# Substitutions in a nanobody directed at a bacterial PhoU domain-containing protein

Target, a bacterial PhoU domain-containing protein: MWKEIISVFSKDNLYQQAFEEACEMLDTDGKMFEASVDSLRQSDNAEIKVDIYALDKEINRSERDVRKKVMKHLLLSGDQQLTSGLALISVVIDIERIGDYTKNIFDLARRHPKRLVAGNIEEKLQAIEKDTKSVFRKTIQAFRDGDEVLAREAMEEYKDDVSTDCEKLVDDLIAGDVEGLEGPGFAAVVLYLRYLKRIGSHSRNIASSIVNPFHRIGYREKKNDEQGTDIIPPA

Starting nanobody: QVQLVESGGGLVQAGGSLRLSCAASGITVDNYGMAWYRQDPGKQRALVARIMLIGSTNYDDSVKGRFTISRDNAKNTVHLQMNSLKPEDTAVYYCNAERYSLRLNYWGQGTQVTVSS

This is the structural model for those sequences.
Amino acid sequence: MWKEIISVFSKDNLYQQAFEEACEMLDTDGKMFEASVDSLRQSDNAEIKVDIYALDKEINRSERDVRKKVMKHLLLSGDQQLTSGLALISVVIDIERIGDYTKNIFDLARRHPKRLVAGNIEEKLQAIEKDTKSVFRKTIQAFRDGDEVLAREAMEEYKDDVSTDCEKLVDDLIAGDVEGLEGPGFAAVVLYLRYLKRIGSHSRNIASSIVNPFHRIGYREKKNDEQGTDIIPPA
Amino acid sequence: QVQLVESGGGLVQAGGSLRLSCAASGITVDNYGMAWYRQDPGKQRALVARIMLIGSTNYDDSVKGRFTISRDNAKNTVHLQMNSLKPEDTAVYYCNAERYSLRLNYWGQGTQVTVSS
């Protein structure tokens, strides 16, 4: 009776509150991402339109709050939505990491003496920026809507576009095959590419939670012929 | 100090349209998750549409394709365009501003929408 009464009054409210708070964390990441990139790429003095450090603190508090709400929900509801709750706890870590990397982009803007320009690789850098933003935006939408098709698109775009192109461009920079960058500019572009790749990879991890079982969050989706290797344990 | 004032409700024939407006003061609408809720007699308020900080939107299934939430940051207002209205859309509609990370939650006083057959 006590569990049933608590379940009726709190069950959907606590989990739904945690899910909505995680969605808010992702949207906050989006504001931080746009603002930090704009500061790095368009301002000579690291001007920024948001208080990125205040937003980072909000994300960190929300991460803890989501964990607390999910734990309370599971205790009150006798492991109803256990898999969904564990998935939410797992991906909220990725959401927090994205916020950290957007903050790192702003920290880079403060340390680089002018707006960052990439010499003769400017078009390649802009393509990676566009693709990383696309992966991230698709991830937000897929997560909110539970859209498996959009989640698979985001995961494929991360692998095929963001990850591959970041690795190639970093290799070119390390090899010295780039013109129009000074020494500080080389380091800034390499760090920026690293941050973009990390934002993309954490977005891919979040998207994977929509299409994968819990134990495979962060991994590619298994093909049909591979799914038999996760054999249901004997009774 | 924080106020959300709804307008644009009223009586309309089935198949018609209404545009609800929510004027905010004391907050900036692009810093909150802004939403429209409805309340049927004897029921809890139910989400109709939400627009989040970055501009992403979410709709109840019953209104997808018929209702559109939007935000006008210059006028500090949020709108709900309600098309192809049905008698079951009759309810009191509330504007809501919420920031989960700050535990802030504000409500308007509501506006009546009545859809006649």
């Amino acid at each position: 009776m006590w569990k049933e009464i608590i379940s009726v009054f709190s069950k959907d409210n606590l989990y739904q509150q945690a899910f909505e708070e995680a969605c808010e964390m992702l949207d906050t990441d989006g504001k931080m991402f746009e603002a930090s990139v704009d500061s790095l790429r368009q301002s000579d003095n690291a001007e920024i339109k948001v208080d990125i450090y205040a937003l980072d603190k909000e994300i960190n508090r929300s991460e803890r709050d989501v964990r607390k709400k999910v734990m309370k929900h599971l205790l009150l509801s006798g492991d109803q939505q256990l898999t969904s709750g564990l998935a939410l706890i797992s991906v909220v870590i990725d959401i927090e990491r994205i916020g950290d990397y957007t903050k790192n982009i702003f920290d880079l803007a403060r340390r680089h003496p002018k707006r960052l320009v990439a010499g003769n690789i400017e078009e390649k850098l802009q393509a990676i920026e566009k693709d990383t933003k696309s992966v991230f935006r698709k991830t937000i939408q897929a997560f909110r809507d539970g859209d498996e098709v959009l989640a698979r698109e985001a995961m494929e775009e991360y692998k095929d576009d963001v990850s591959t192109d970041c690795e190639k461009l970093v290799d070119d920079l390390i090899a010295g095959d780039v013109e129009g960058l000074e020494g500080p500019g080389f380091a800034a572009v390499v760090l920026y590419l690293r941050y973009l790749k990390r934002i993309g990879s954490h977005s891919r991890n979040i998207a994977s939670s929509i299409v994968n079982p819990f134990h495979r969050i962060g991994y590619r989706e298994k093909k049909n012929d591979e799914q038999g290797t996760d054999i249901i344990p004997p009774a | 100090q924080v106020q959300l004032v709804e307008s644009g409700g009223g009586l309309v024939q089935a198949g018609g349209s209404l545009r609800l407006s929510c004027a905010a003061s004391g907050i900036t609408v692009d810093n909150y998750g802004m939403a429209w809720y409805r309340q049927d007699p004897g029921k809890q308020r139910a989400l109709v549409a939400r627009i989040m900080l970055i501009g992403s939107t979410n709709y109840d299934d019953s209104v997808k394709g018929r209702f559109t939430i939007s935000r006008d940051n210059a006028k500090n207002t949020v709108h709900l365009q309600m098309n192809s209205l049905k008698p079951e859309d009759t309810a009191v509609y509330y504007c809501n501003a919420e920031r989960y990370s700050l535990r802030l939650n504000y409500w308007g006083q509501g506006t009546q929408v009545t859809v006649s057959s």

The site was helical and largely acidic. The binder's CDR3 met target E20, E21, E24, E58, R61 and D65, CDR2 lay over a patch including target D27 and R144, and CDR1 reached target K31. Numbering is sequential along each chain and follows no antibody scheme. No binder was made or assayed, and all structures and binding effects were computed. Each design was derived from and compared with the working design, the best up to that point.

## I54V

Binder I54, in CDR2, rested against target D27, G30 and R137. In the prediction, I54V looked like a large step backward and was dropped. No reliable binding pose emerged. Valine is one carbon shorter and may have failed to reach this surface.

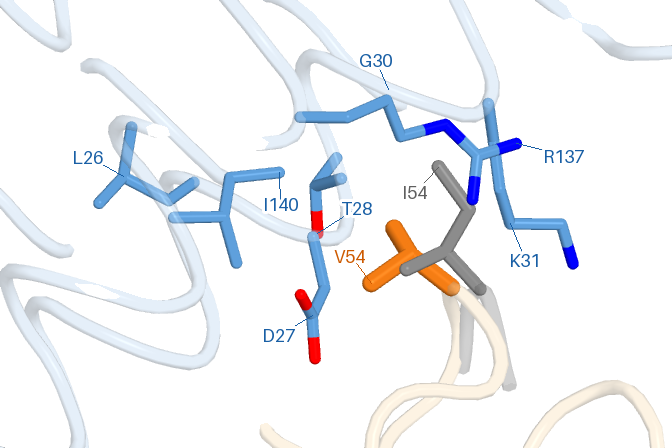
I54V on the earlier pose near target D27, G30 and R137, with the old side chain gray, the new one orange and target residues blue. These views use one predicted model apiece and draw its polar contacts as dashes; some don't hold up in repeat predictions, and the text doesn't count them.

## L102D and R103Y

In CDR3, binder L102 lay against target E58, and R103 formed a salt bridge with target D65. The predicted outcome of L102D with R103Y was a large loss of engagement, and both were discarded. The complex could not be modelled reliably. Adding an acid and removing a base probably suited this acidic surface poorly, although the two effects were not separated.

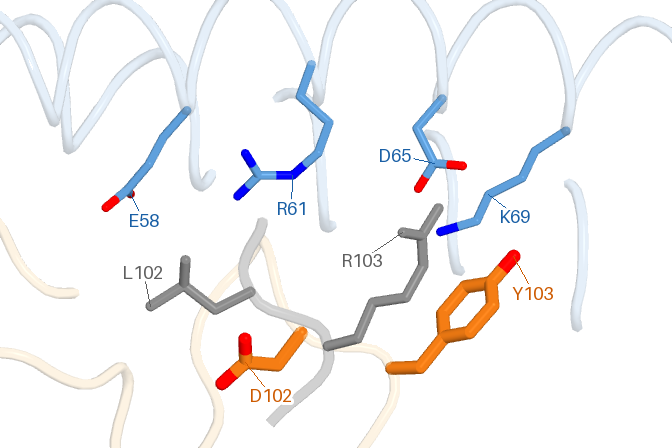
L102D and R103Y on the earlier pose, with target E58, R61, D65 and K69.

## E98V and S101A

In CDR3, binder E98 only grazed target E24. S101 hydrogen-bonded to target E24 and E58, and its backbone to E24 and R61. Against the working design, the E98V/S101A variant won on predicted affinity by a wide margin and replaced it.

The pose shifted. V98 still grazed target E24, while A101 kept the backbone bond to E24 and nestled against E58, without serine's other bonds. Removing a negative charge near target glutamates may have helped, as may the small nonpolar side chain at 101, but neither substitution was tried alone.

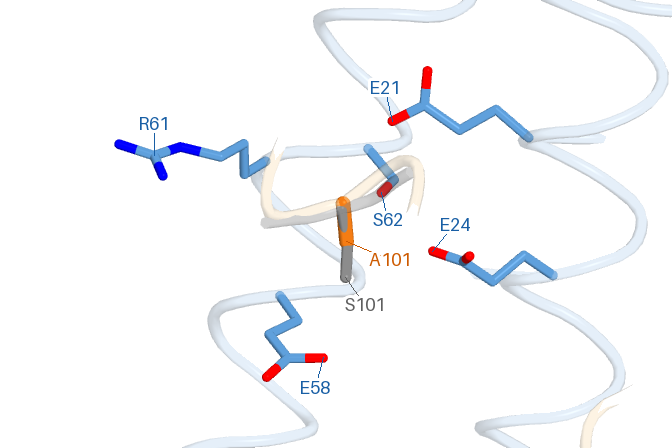
S101A with target E24, E58 and R61.

## S56D and L102F

Binder S56, in CDR2, lightly brushed target Q141, and L102 contacted target E58. When S56D and L102F were introduced, the computed verdict for binding was severe impairment, and the working design stood. No dependable pose was found. The aromatic ring may have fitted poorly at 102, but the added acid could also have been responsible.

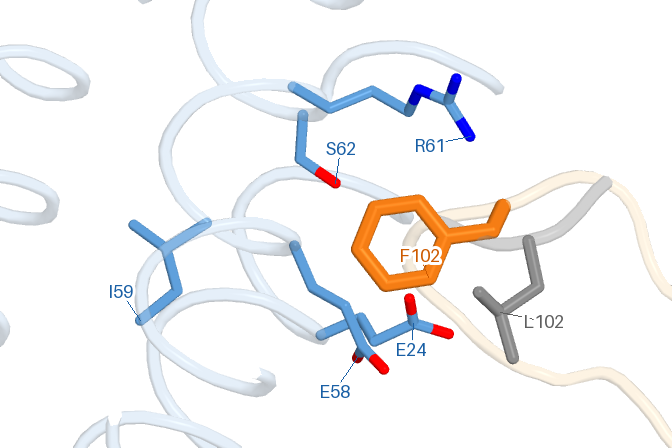
L102F on the earlier pose, with target E58, R61 and S62.

## L102P

Binder L102, beside target E58, was next changed alone. With L102P in place, the target was predicted to be engaged far worse, so leucine stayed. The variant had no credible pose. Proline shortens the side chain's reach, removes the backbone NH and constrains the loop, any of which could have disturbed CDR3.

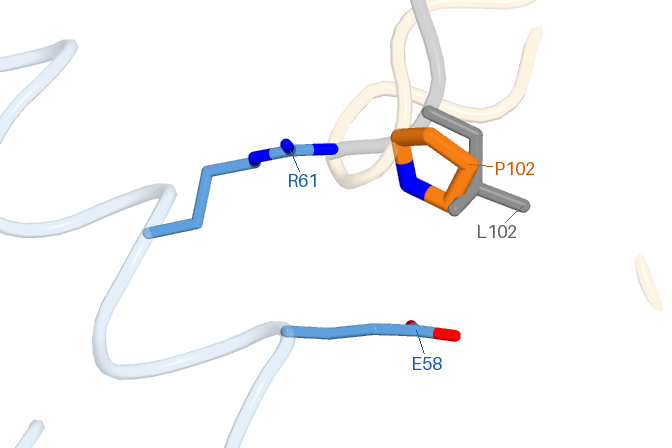
L102P on the earlier pose, with target E58 and R61.

## N31H and R103A

Binder N31, in CDR1, hydrogen-bonded to target K31, and R103 paired with target D65. The N31H/R103A mutant looked like a major setback in the model and was not kept. Its placement on the target was uncertain. Alanine cannot form the salt bridge, a plausible cause, although histidine may have contributed.

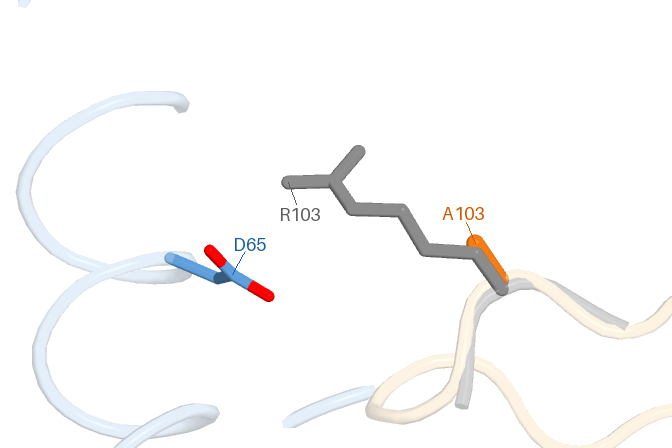
R103A on the earlier pose, with target D65.

## L53V and I54Y

Binder L53 and I54, in CDR2, both touched target D27, and I54 also reached target I140. The computed outcome of L53V with I54Y was a steep loss of engagement, and neither was retained. No trustworthy complex resulted. Shortening one side chain while enlarging its neighbor may have spoiled the fit against the helix.

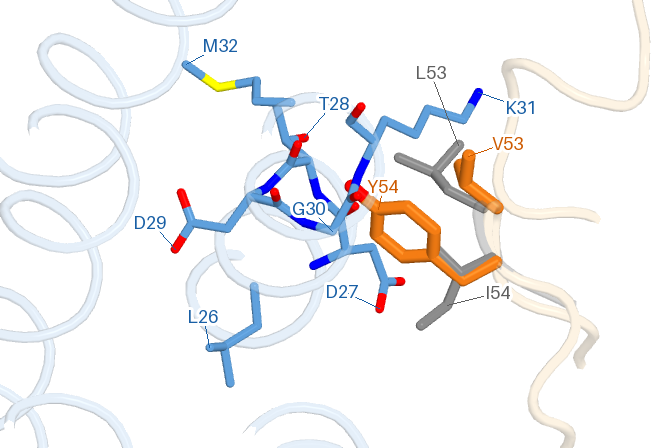
L53V and I54Y on the earlier pose, with target D27, G30 and K31.

## D30E and Y100S

The backbone of binder D30, in CDR1, bonded to target K31. Y100, in CDR3, covered target E20, E21 and E24 and made a backbone bond to E24. Against the working design, the D30E/Y100S variant lost heavily on predicted affinity and was set aside. Its pose was unresolved. Serine offers little surface to lay across the glutamate side chains, a likely cost, though D30E was not excluded as a cause.

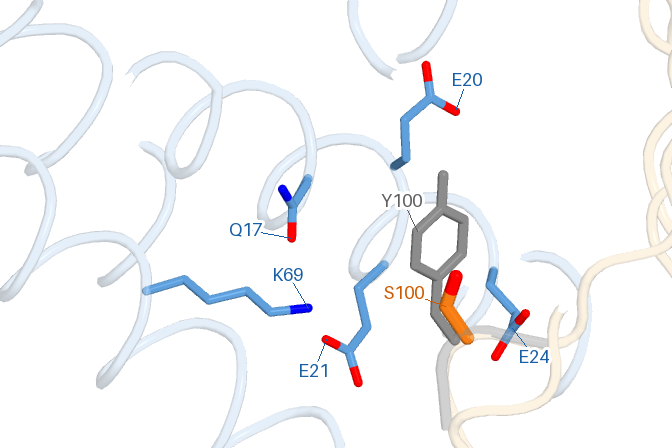
Y100S on the earlier pose, with target E20, E21 and E24.

## A101L

Binder A101 sat against target E58, with its backbone bonded to target E24. For A101L, the predicted verdict was greatly impaired binding, and alanine remained. No convincing pose was obtained. Serine and alanine had both been accommodated, which suggested that leucine was too large for the space.

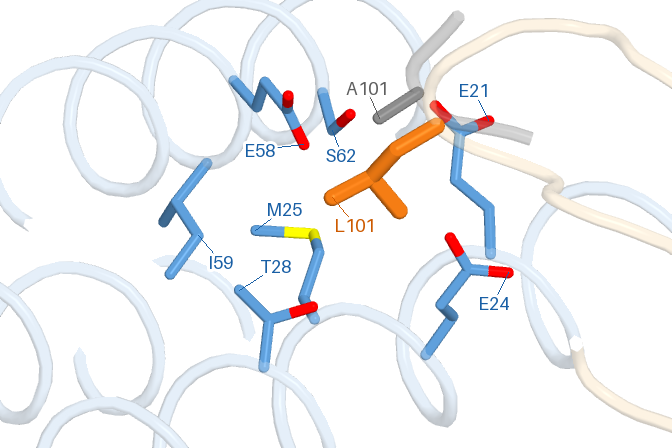
A101L with target E24, M25, E58 and S62.

## L53E and V98A

Binder L53 leaned on target D27, and V98 had marginal contact with target E24. With L53E and V98A in place, modelled engagement was much poorer, and the working design was unchanged. The binder could not be placed with confidence. A glutamate beside target D27 would be expected to be repelled, but the share due to V98A was unknown.

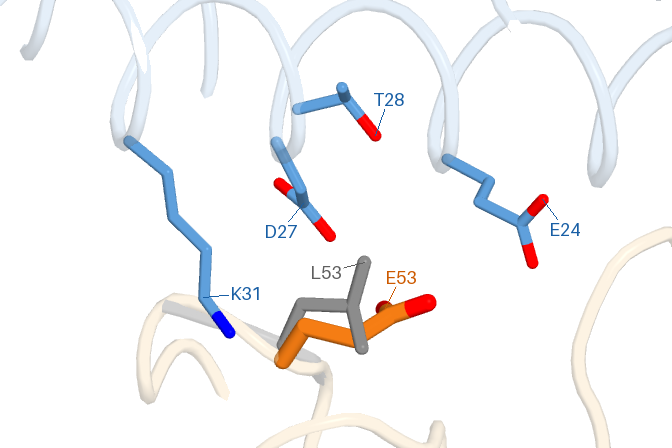
L53E on the earlier pose, with target E24, D27 and K31.

## N58I

Binder N58, in CDR2, lay against target R144 and hydrogen-bonded to target D145. The N58I mutant looked like a step backward in the prediction and was not adopted. The pose shifted, I58 stayed against target R144, and binder L53 gained a backbone bond to target D27. Isoleucine's side chain cannot hydrogen-bond, and losing the link to D145 may have outweighed that gain.

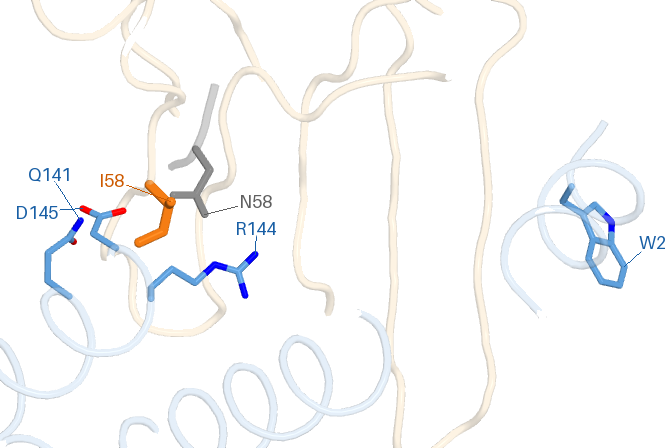
N58I with target R144 and D145.

## I54L

Binder I54 contacted target D27 and I140. The predicted outcome of I54L was improved engagement, and it became the working design.

L54 lay against target D27 and G30. The backbone of binder L53 bonded to target D27, binder S56 bonded to target R144, and binder R50 was no longer close to the like charge of R144. Leucine matches isoleucine in size but branches farther from the backbone, which may have seated CDR2 better while keeping the reach that valine lacked.

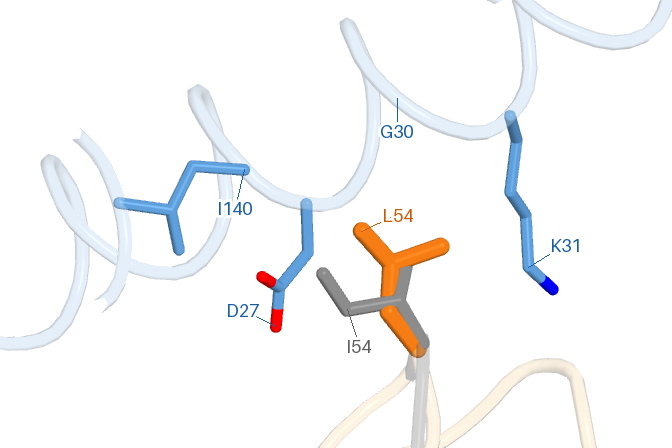
I54L with target D27, G30, K31 and I140.

## M52E and Y100M

Binder M52, in CDR2, rested on target R144. Y100 now spanned target F9, Q17, E20, E21 and E24. Against the working design, the M52E/Y100M variant lost badly on predicted affinity and was abandoned. It yielded no reliable pose. The earlier contacts did not settle the cause, since glutamate might have paired with R144 and methionine remained hydrophobic.

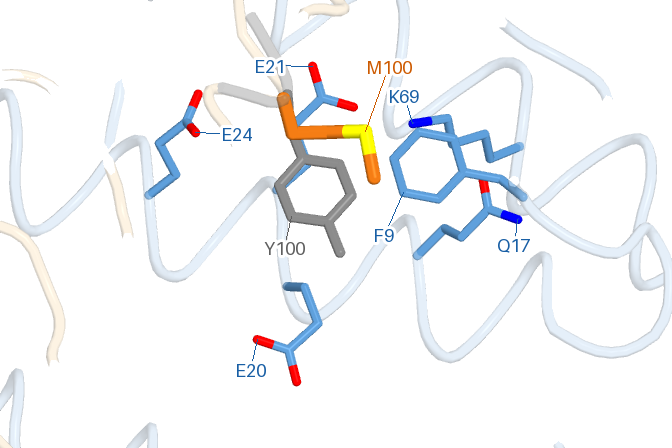
Y100M on the earlier pose, with target F9, E20, E21 and E24.

## N31D and Y100I

Binder N31 hydrogen-bonded to target K31, and Y100 covered the patch around target E20, E21 and E24. When N31D and Y100I were introduced, the computed verdict for binding was improvement, and both were carried forward.

I100 kept those three glutamate contacts and the backbone bond to E24, exchanging target F9 and Q17 for V8. D31 only skimmed target K31, but binder D30 gained a salt bridge to it. Binder L53 lost its backbone bond to target D27, A101 lost contact with target E58, and R50 again approached target R144. A more acidic CDR1 or a compact, branched side chain at 100 could explain the gain, but the effects were not separated.

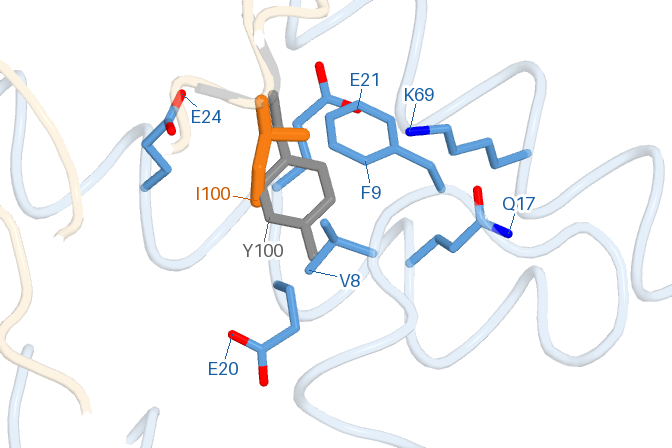
Y100I with target V8, E20, E21 and E24.

## L53Q and R103N

Binder L53 touched target E24 and D27. R103 lay on target F9 and bridged to D65, close to the like-charged K69. With L53Q and R103N in place, predicted engagement was far worse, and both were rejected. No pose could be assigned confidently. The loss of leucine's nonpolar surface, the salt bridge, or both may have been responsible.

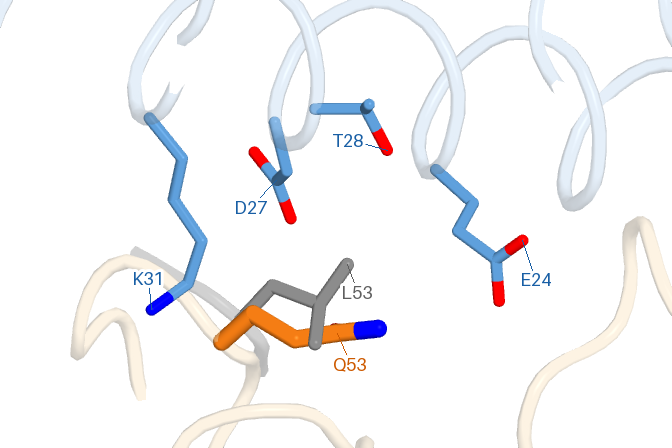
L53Q on the earlier pose, with target E24, D27 and K31.

## The final design

The best design overall carried N31D, I54L, E98V, Y100I and S101A, and was predicted to bind far better than the start.

Final sequence: QVQLVESGGGLVQAGGSLRLSCAASGITVDDYGMAWYRQDPGKQRALVARIMLLGSTNYDDSVKGRFTISRDNAKNTVHLQMNSLKPEDTAVYYCNAVRIALRLNYWGQGTQVTVSS

Its interface was modelled with confidence. Binder L47, N58, Y59 and D60 met target W2, while V98, R103 and N105 contacted target F9. Binder R50 formed a salt bridge with target E20.

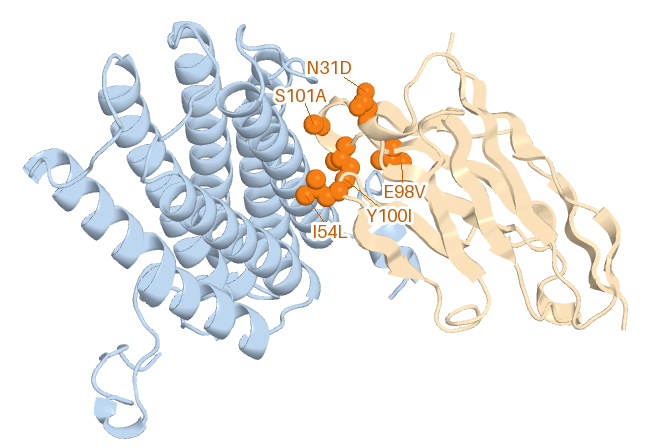
The final complex, with the target pale blue, the binder pale orange and side chains that differ from the start as orange spheres.

## What the predictions favor

The predictions favored a CDR3 that combined positive charge with closely fitted nonpolar side chains. Binder R99, never varied, bridged to target E24 and E58, and R103 to target D65. Isoleucine at 100 and alanine at 101 held backbone bonds to target E24, flanked by valine at 98 and leucine at 102. In CDR2, leucines at 53 and 54 suited the surface around target D27, and asparagine was preferred to isoleucine at 58. In CDR1, D30 supplied an acid for target K31.

Single substitutions argued against valine at binder position 54, leucine at 101 and proline at 102. Adding acids at 53 or 102, putting serine at 100, and replacing L53 or R103 also appeared unfavorable for predicted binding, although that evidence came only from paired substitutions.